User: The target is the phosphopantetheine-binding protein from Xenorhabdus.

Target sequence: QETSFARESYVAPEGEVEEQMAALWSALLGIGQVGRHDDFFALGGHSLRAIRLINLVQQHFAVHIELSRLFRHSTLTDFSRQVLLAVLTNEFNSDELNELVSTRGENYE

Starting nanobody: QVQLVESGGGLVQAGGSLRLSCAASGFIPFTILLAWYRQAPGKEREWVAAIIREGSTEKYADSVKGRFTISRDNAKNTVYLQMNSLKPEDTAVYYCYVLGRTRYWGQGTQVTVSA

Structure prediction before any mutation:
Amino acid sequence: QETSFARESYVAPEGEVEEQMAALWSALLGIGQVGRHDDFFALGGHSLRAIRLINLVQQHFAVHIELSRLFRHSTLTDFSRQVLLAVLTNEFNSDELNELVSTRGENYE
Amino acid sequence: QVQLVESGGGLVQAGGSLRLSCAASGFIPFTILLAWYRQAPGKEREWVAAIIREGSTEKYADSVKGRFTISRDNAKNTVYLQMNSLKPEDTAVYYCYVLGRTRYWGQGTQVTVSA
């Protein structure tokens, strides 16, 4: 395969939140393709860009999310899960939320 | 602009079944979650069942687990709620809900379960 090294590192976003998040990261960071395992800071994200991303995410998904969530969960897939949790928290109480995000025997990958 | 339209509500005896349908009048470009909520007189609106589009996982409130089934028909762009073994406490207005870039609510359909 002509692009094996580049393709071996890329795994496409999975699901609506990851796809939308990839578009936001791409636009913010000025890069054409964001994979689900890419790290925001490894892609050239720095503190000011992180603050900007949080603002874009809050506007786009209509949620509140702390900047610390990005630092602790900095891959596309991990941060997208944090955003999904924030969205669901607006819609459901804690018992409902625990049921909705429980994935017995499954990993987000 | 886009409207969610519920149908299938009505009066049913305890132990009976109903199937609610929810159809969107147009394209919704982005969806995180499809759900049914219900609101009984004098009570807060409560979640009943949901499909989380990420992973297509179906989830249910404890009060309806094993009795209700949420499903979707992608070809018809329609969400269903199959309600079996209905109880008088299931009496409520049932609302279809789509969460995406914004929140879309249906107008509601009345379900009344007589003892």

Reply: All structures and binding outcomes here are computational predictions, and none has been measured.

User: The first step makes the binder substitutions E54D and Y97N. In CDR2, E54 rests on target G15 and L84, near the like-charged E18. In CDR3, Y97 hydrogen-bonds to target E91. What happens?

Reply: The pair is expected to reduce affinity, so the starting design stays. No reliable pose emerges. Shorter side chains may miss their partners, but neither substitution can be blamed alone.

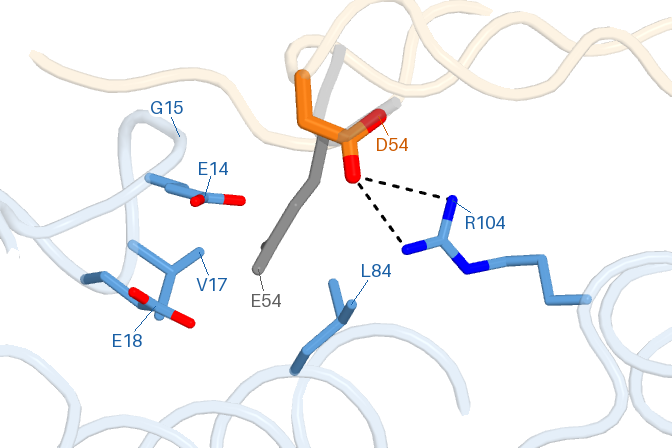
E54D is shown with the old side chain gray, the new one orange, and target residues including G15, E18 and L84 blue. The close-ups each come from a single predicted structure, whose polar contacts are dashed; the text counts only contacts that most of the models share.

User: What about G100L? This CDR3 glycine has no consistent contact with the target.

Reply: The calculation disfavors it, and G100 stays. The binder cannot be placed with confidence; perhaps the loop needs glycine's flexibility.

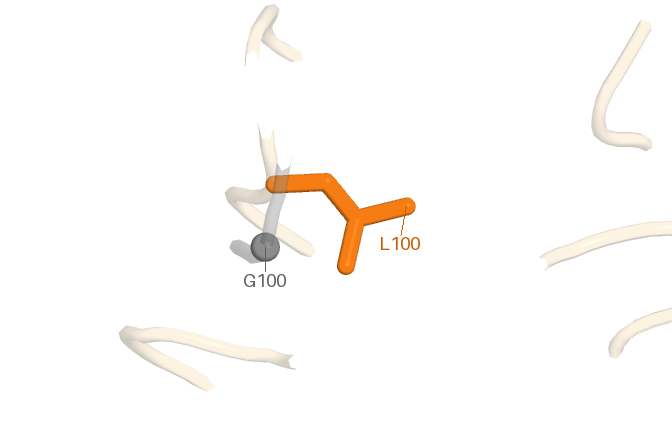
G100L is shown, with no target residue near enough to draw.

User: And I32L with R103Y? I32, in CDR1, sits against target V17, F61 and V87, while R103, in CDR3, forms a salt bridge with target E91.

Reply: Predicted affinity falls, and both are dropped. There is no dependable pose to inspect, but tyrosine cannot supply the positive charge, and leucine's different branching may fit the hydrophobic patch less well.

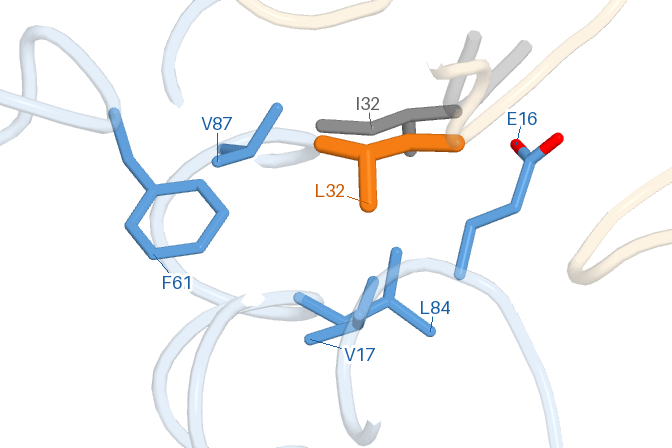
I32L appears beside target V17, F61 and V87.

User: How does R101S fare? This CDR3 arginine only grazes target Q20 and H60.

Reply: It is expected to enhance affinity and gives the best design so far. S101 just brushes target H60, so no new contact explains the gain. Removing a long, flexible side chain that contributes little may help.

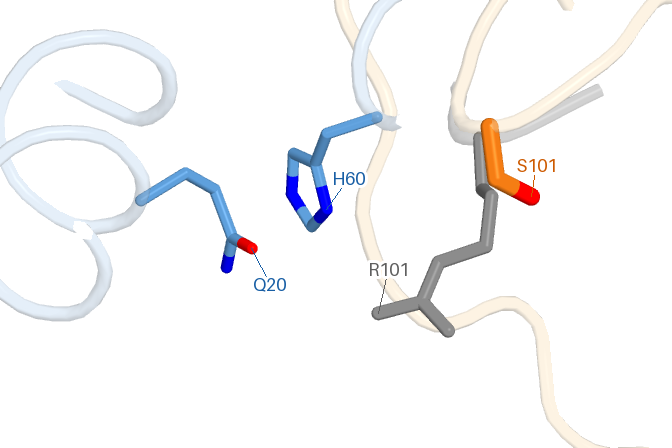
R101S is drawn with target Q20 and H60.

User: The next step pairs F30Q with I52L. F30, in CDR1, lies against target E16, Q20, H60 and F61, and I52, in CDR2, meets target L100.

Reply: This is strongly disfavored and is discarded. No trustworthy pose results. Losing the ring's broad contact is a plausible cost, though I52L may contribute.

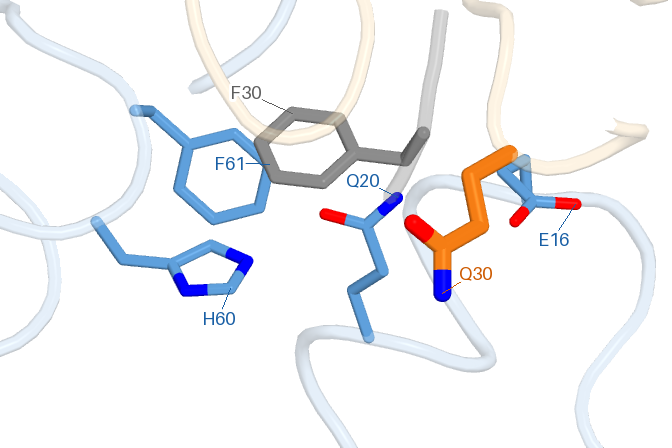
F30Q is shown among target E16, Q20, H60 and F61.

User: What if those same residues, with the same contacts, change by F30Y and I52F?

Reply: The calculation disfavors this too, so neither is kept. Y30 retains only target E16 and Q20, while F52 reaches target L88 and L100. Binder I32 loses target F61 and V87, suggesting that the larger side chains disturb neighboring packing.

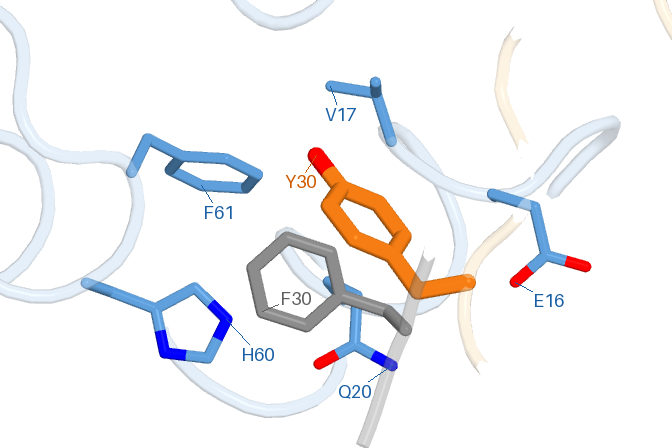
F30Y appears with target E16, V17, Q20, H60 and F61.

User: What about E54S with Y97K? E54 now contacts target G15, V17 and L84 and hydrogen-bonds to the backbone of E16 and V17. Y97 still bonds to target E91.

Reply: Affinity is expected to drop sharply, and the best design so far is unchanged. Without a reliable pose the cause is uncertain, but offering target E91 a positive charge apparently does not make up for what is removed.

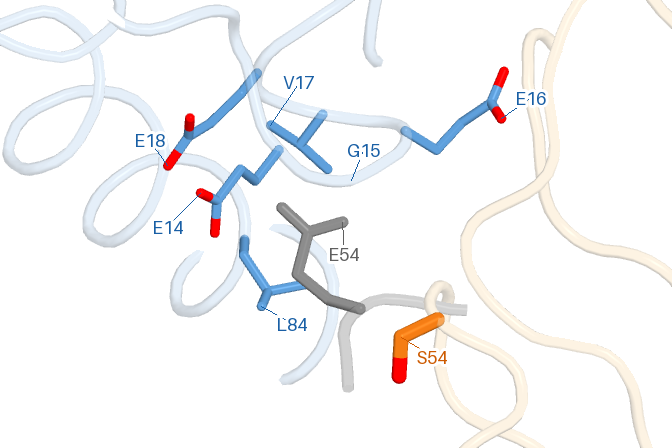
E54S is laid onto the earlier design's pose, near target G15, E16, V17 and L84.

User: And F30R alone, replacing the ring that touches target E16, Q20, H60 and F61?

Reply: It is expected to reduce affinity, so F30 stays. R30 keeps target E16 and Q20 and hydrogen-bonds to H60, but loses F61. Binder I32 also loses target F61 and V87. The polar bond probably fails to repay the lost hydrophobic packing.

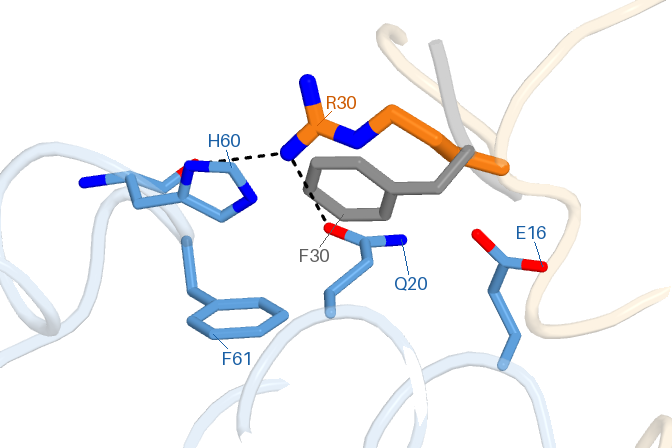
F30R is drawn beside target E16, Q20, H60 and F61.

User: How about E54I with R103N? E54 bonds to the target backbone at E16 and V17, and R103 pairs with target E91.

Reply: The calculation heavily disfavors them, and both are set aside. I54 touches target V17 and L84 without the backbone bonds, while N103 makes a hydrogen bond to target E91 in place of the salt bridge. Either loss could matter.

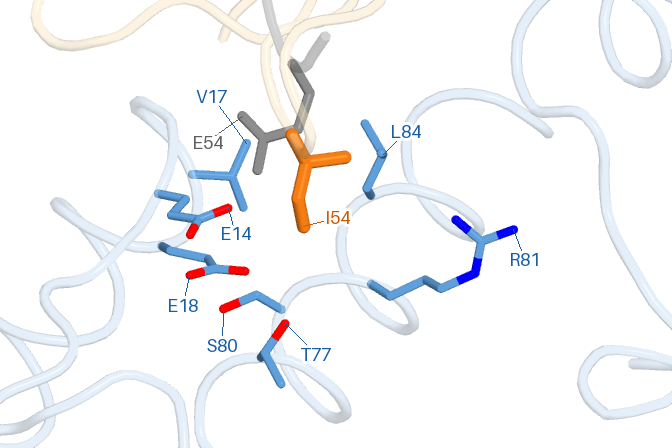
E54I appears with target residues including V17, E18 and L84.

User: What does F30Y do by itself, where F30 meets target E16, Q20, H60 and F61?

Reply: It lowers predicted affinity and is not kept. Y30 touches only target Q20 and H60, and binder L99 loses target V87. The added hydroxyl may keep the ring from settling against target F61.

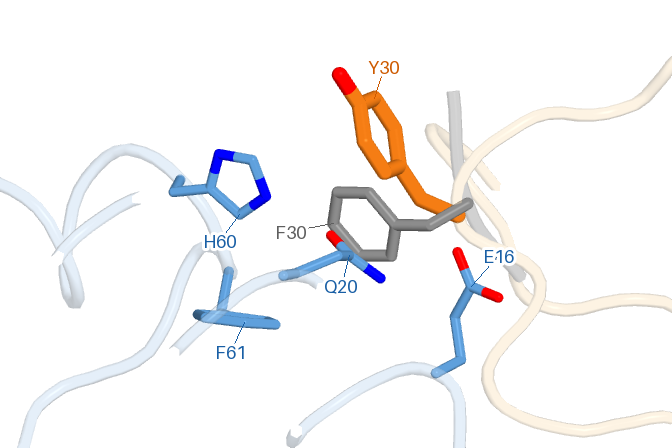
F30Y is shown near target E16, Q20, H60 and F61.

User: Next come F30W and E54S. F30 has those same contacts, and E54 rests on target G15, V17 and L84, with its bonds to the target backbone.

Reply: The pair is favored by the calculation, and both carry forward. W30 keeps all of phenylalanine's partners, while S54 only skims target G15 and L84. Binder R53 gains a backbone-to-backbone hydrogen bond with target E16. A broader ring or a resettled CDR2 could explain the gain.

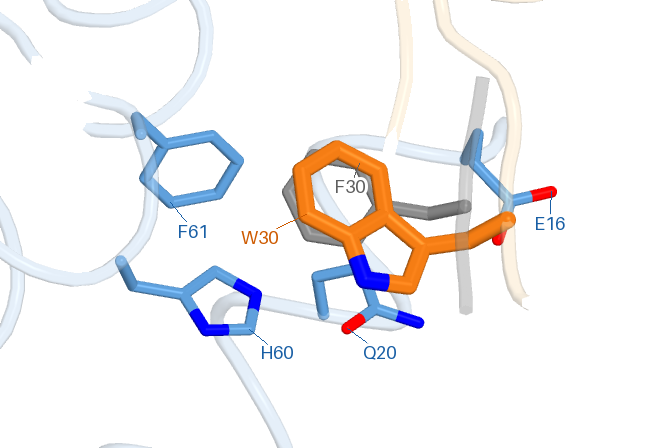
F30W is drawn among target E16, Q20, H60 and F61.

User: What about S54D and T57K, both in CDR2? S54 lightly brushes target G15 and L84, and T57 has no lasting target contact.

Reply: Together they are expected to enhance affinity, making this the best design so far. D54 rests on target L84, and binder R53 now lies against target E16. K57 makes no stable contact, though its charge may suit this acidic surface. Their contributions cannot be separated.

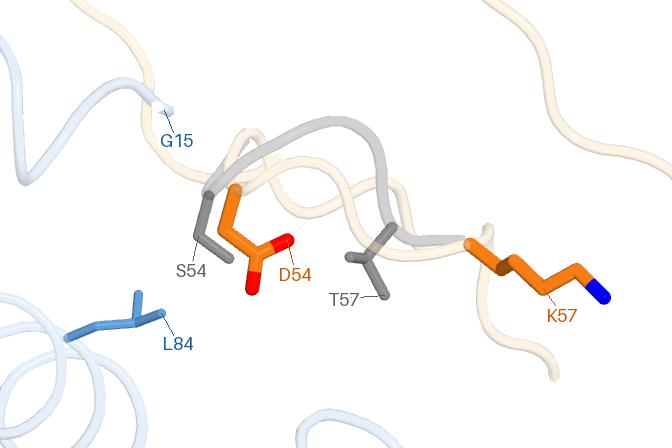
S54D and T57K appear with target G15 and L84.

User: And W30R with S56G? W30 covers target E16, Q20, H60 and F61, while S56, in CDR2, has no regular partner.

Reply: A large loss of affinity is predicted, so neither stays. R30 touches only target Q20, G56 has no steady contact, and binder R53 loses its backbone bond and packing with target E16. Reduced coverage and a looser CDR2 may both contribute.

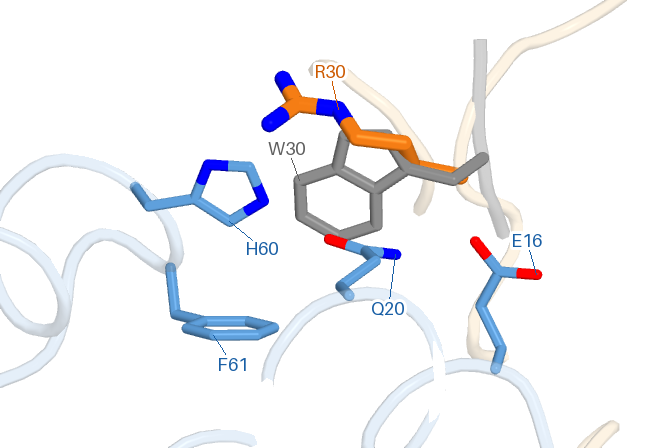
W30R is shown with target E16, Q20, H60 and F61.

User: Suppose W30R, removing the same ring, comes with R53P. In CDR2, R53 holds target E16 through packing, a backbone hydrogen bond and a salt bridge.

Reply: That is strongly disfavored and is dropped. No convincing pose forms. Proline lacks both the charge and a backbone NH, which may compound the loss of tryptophan.

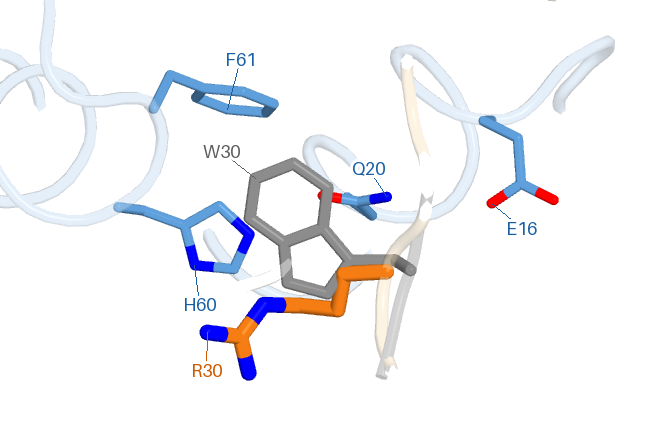
W30R appears beside target E16, Q20, H60 and F61.

User: What about R53P with L99V? R53 engages target E16, and L99, in CDR3, lies on target V87 and E91.

Reply: They are expected to reduce affinity greatly and are not adopted. The pose shifts: P53 meets target L85 and L88, and V99 also meets L88. Binder W47 loses target E99 and L100, suggesting disruption well beyond the substituted sites.

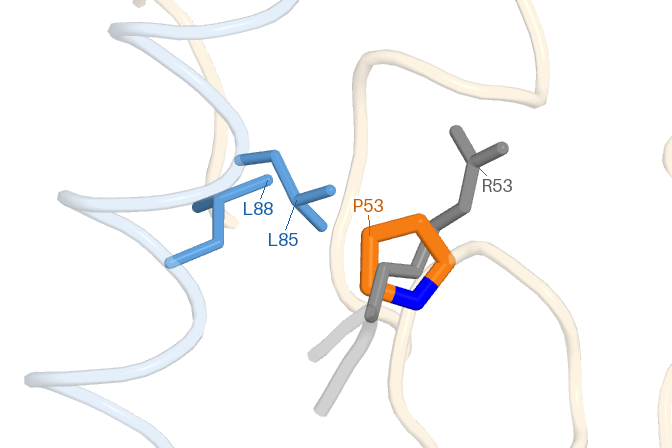
R53P is shown near target L85 and L88, with the old binder laid onto the new pose.

User: And R53K alone, at that same contact with target E16?

Reply: The calculation disfavors it, so R53 remains. K53 keeps the salt bridge but loses the packing and backbone bond, and binder D54 loses target L84. Charge alone seems insufficient here.

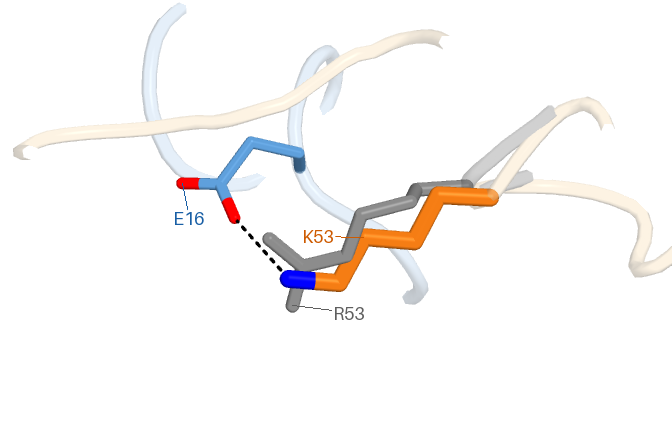
R53K is drawn with target E16.

User: How do R53Y and R103L fare? These arginines form salt bridges with target E16 and E91, respectively.

Reply: Predicted affinity falls steeply, and both arginines stay. No pose is reliable, but removing positive partners for both glutamates is a likely cause.

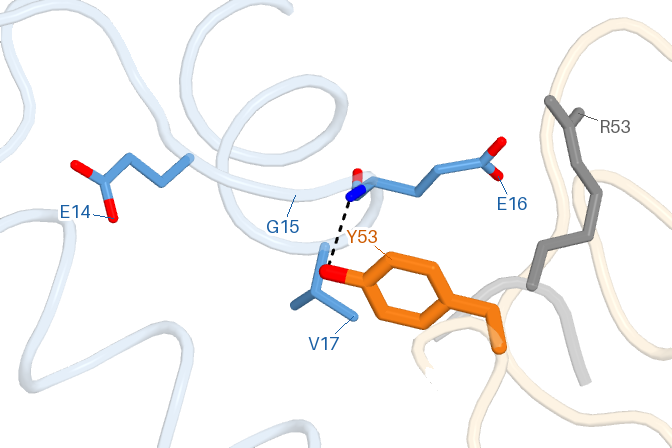
R53Y appears near target E14, G15, E16 and V17.

User: What about W30R with G55L? W30 contacts target E16, Q20, H60 and F61, and G55, in CDR2, has no persistent contact.

Reply: This step is expected to enhance affinity, and both substitutions are kept. R30 touches only target Q20, but L55 reaches target L84. Binder I32, L33 and W47 gain contacts with target E16, E91 and F92, respectively, although R53 loses its backbone bond. Since the other R30 variants are disfavored, leucine's hydrophobic contact is a plausible explanation, but G55L is never tested alone.

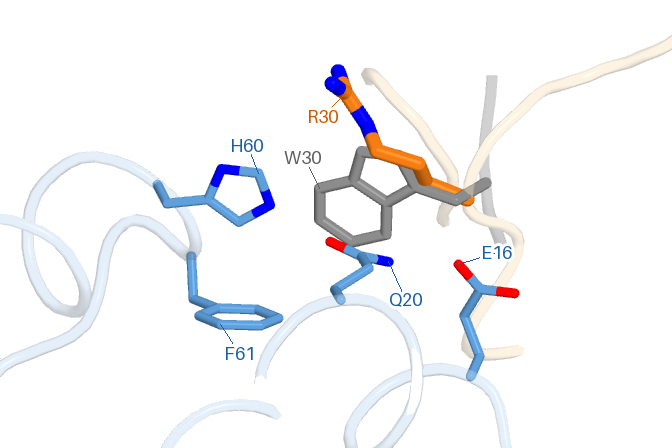
W30R is drawn among target E16, Q20, H60 and F61.

User: Which design is best overall?

Reply: The one carrying F30R, E54D, G55L, T57K and R101S. It is strongly favored over the start, and its interface is predicted with confidence.

Final sequence: QVQLVESGGGLVQAGGSLRLSCAASGFIPRTILLAWYRQAPGKEREWVAAIIRDLSKEKYADSVKGRFTISRDNAKNTVYLQMNSLKPEDTAVYYCYVLGSTRYWGQGTQVTVSA

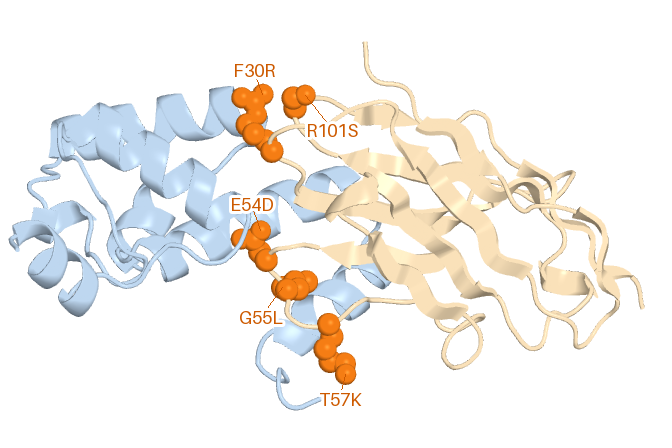
The whole final complex shows the target pale blue, the binder pale orange, and side chains that differ from the start as orange spheres.

User: What does this target want from a binder?

Reply: The predictions favor hydrophobic packing flanked by partners for the target's glutamates. Binder I32 covers target V17, F61 and V87; binder L33 and framework W47 meet target F92; and binder I52 and L55 meet target L84. Arginine suits binder position 53, facing target E16 and E19, and position 103, which joins Y97 in holding target E91. Binder D54 bonds to the target backbone at E16 and V17, though serine also appears there in a favored design.

At binder position 30, the predictions favor phenylalanine over tyrosine or arginine, while tryptophan is favored alongside E54S, and arginine only alongside G55L. They argue against leucine at 100 and lysine at 53. On the less direct evidence of paired substitutions, they also discourage proline at 53 and replacing Y97 or R103.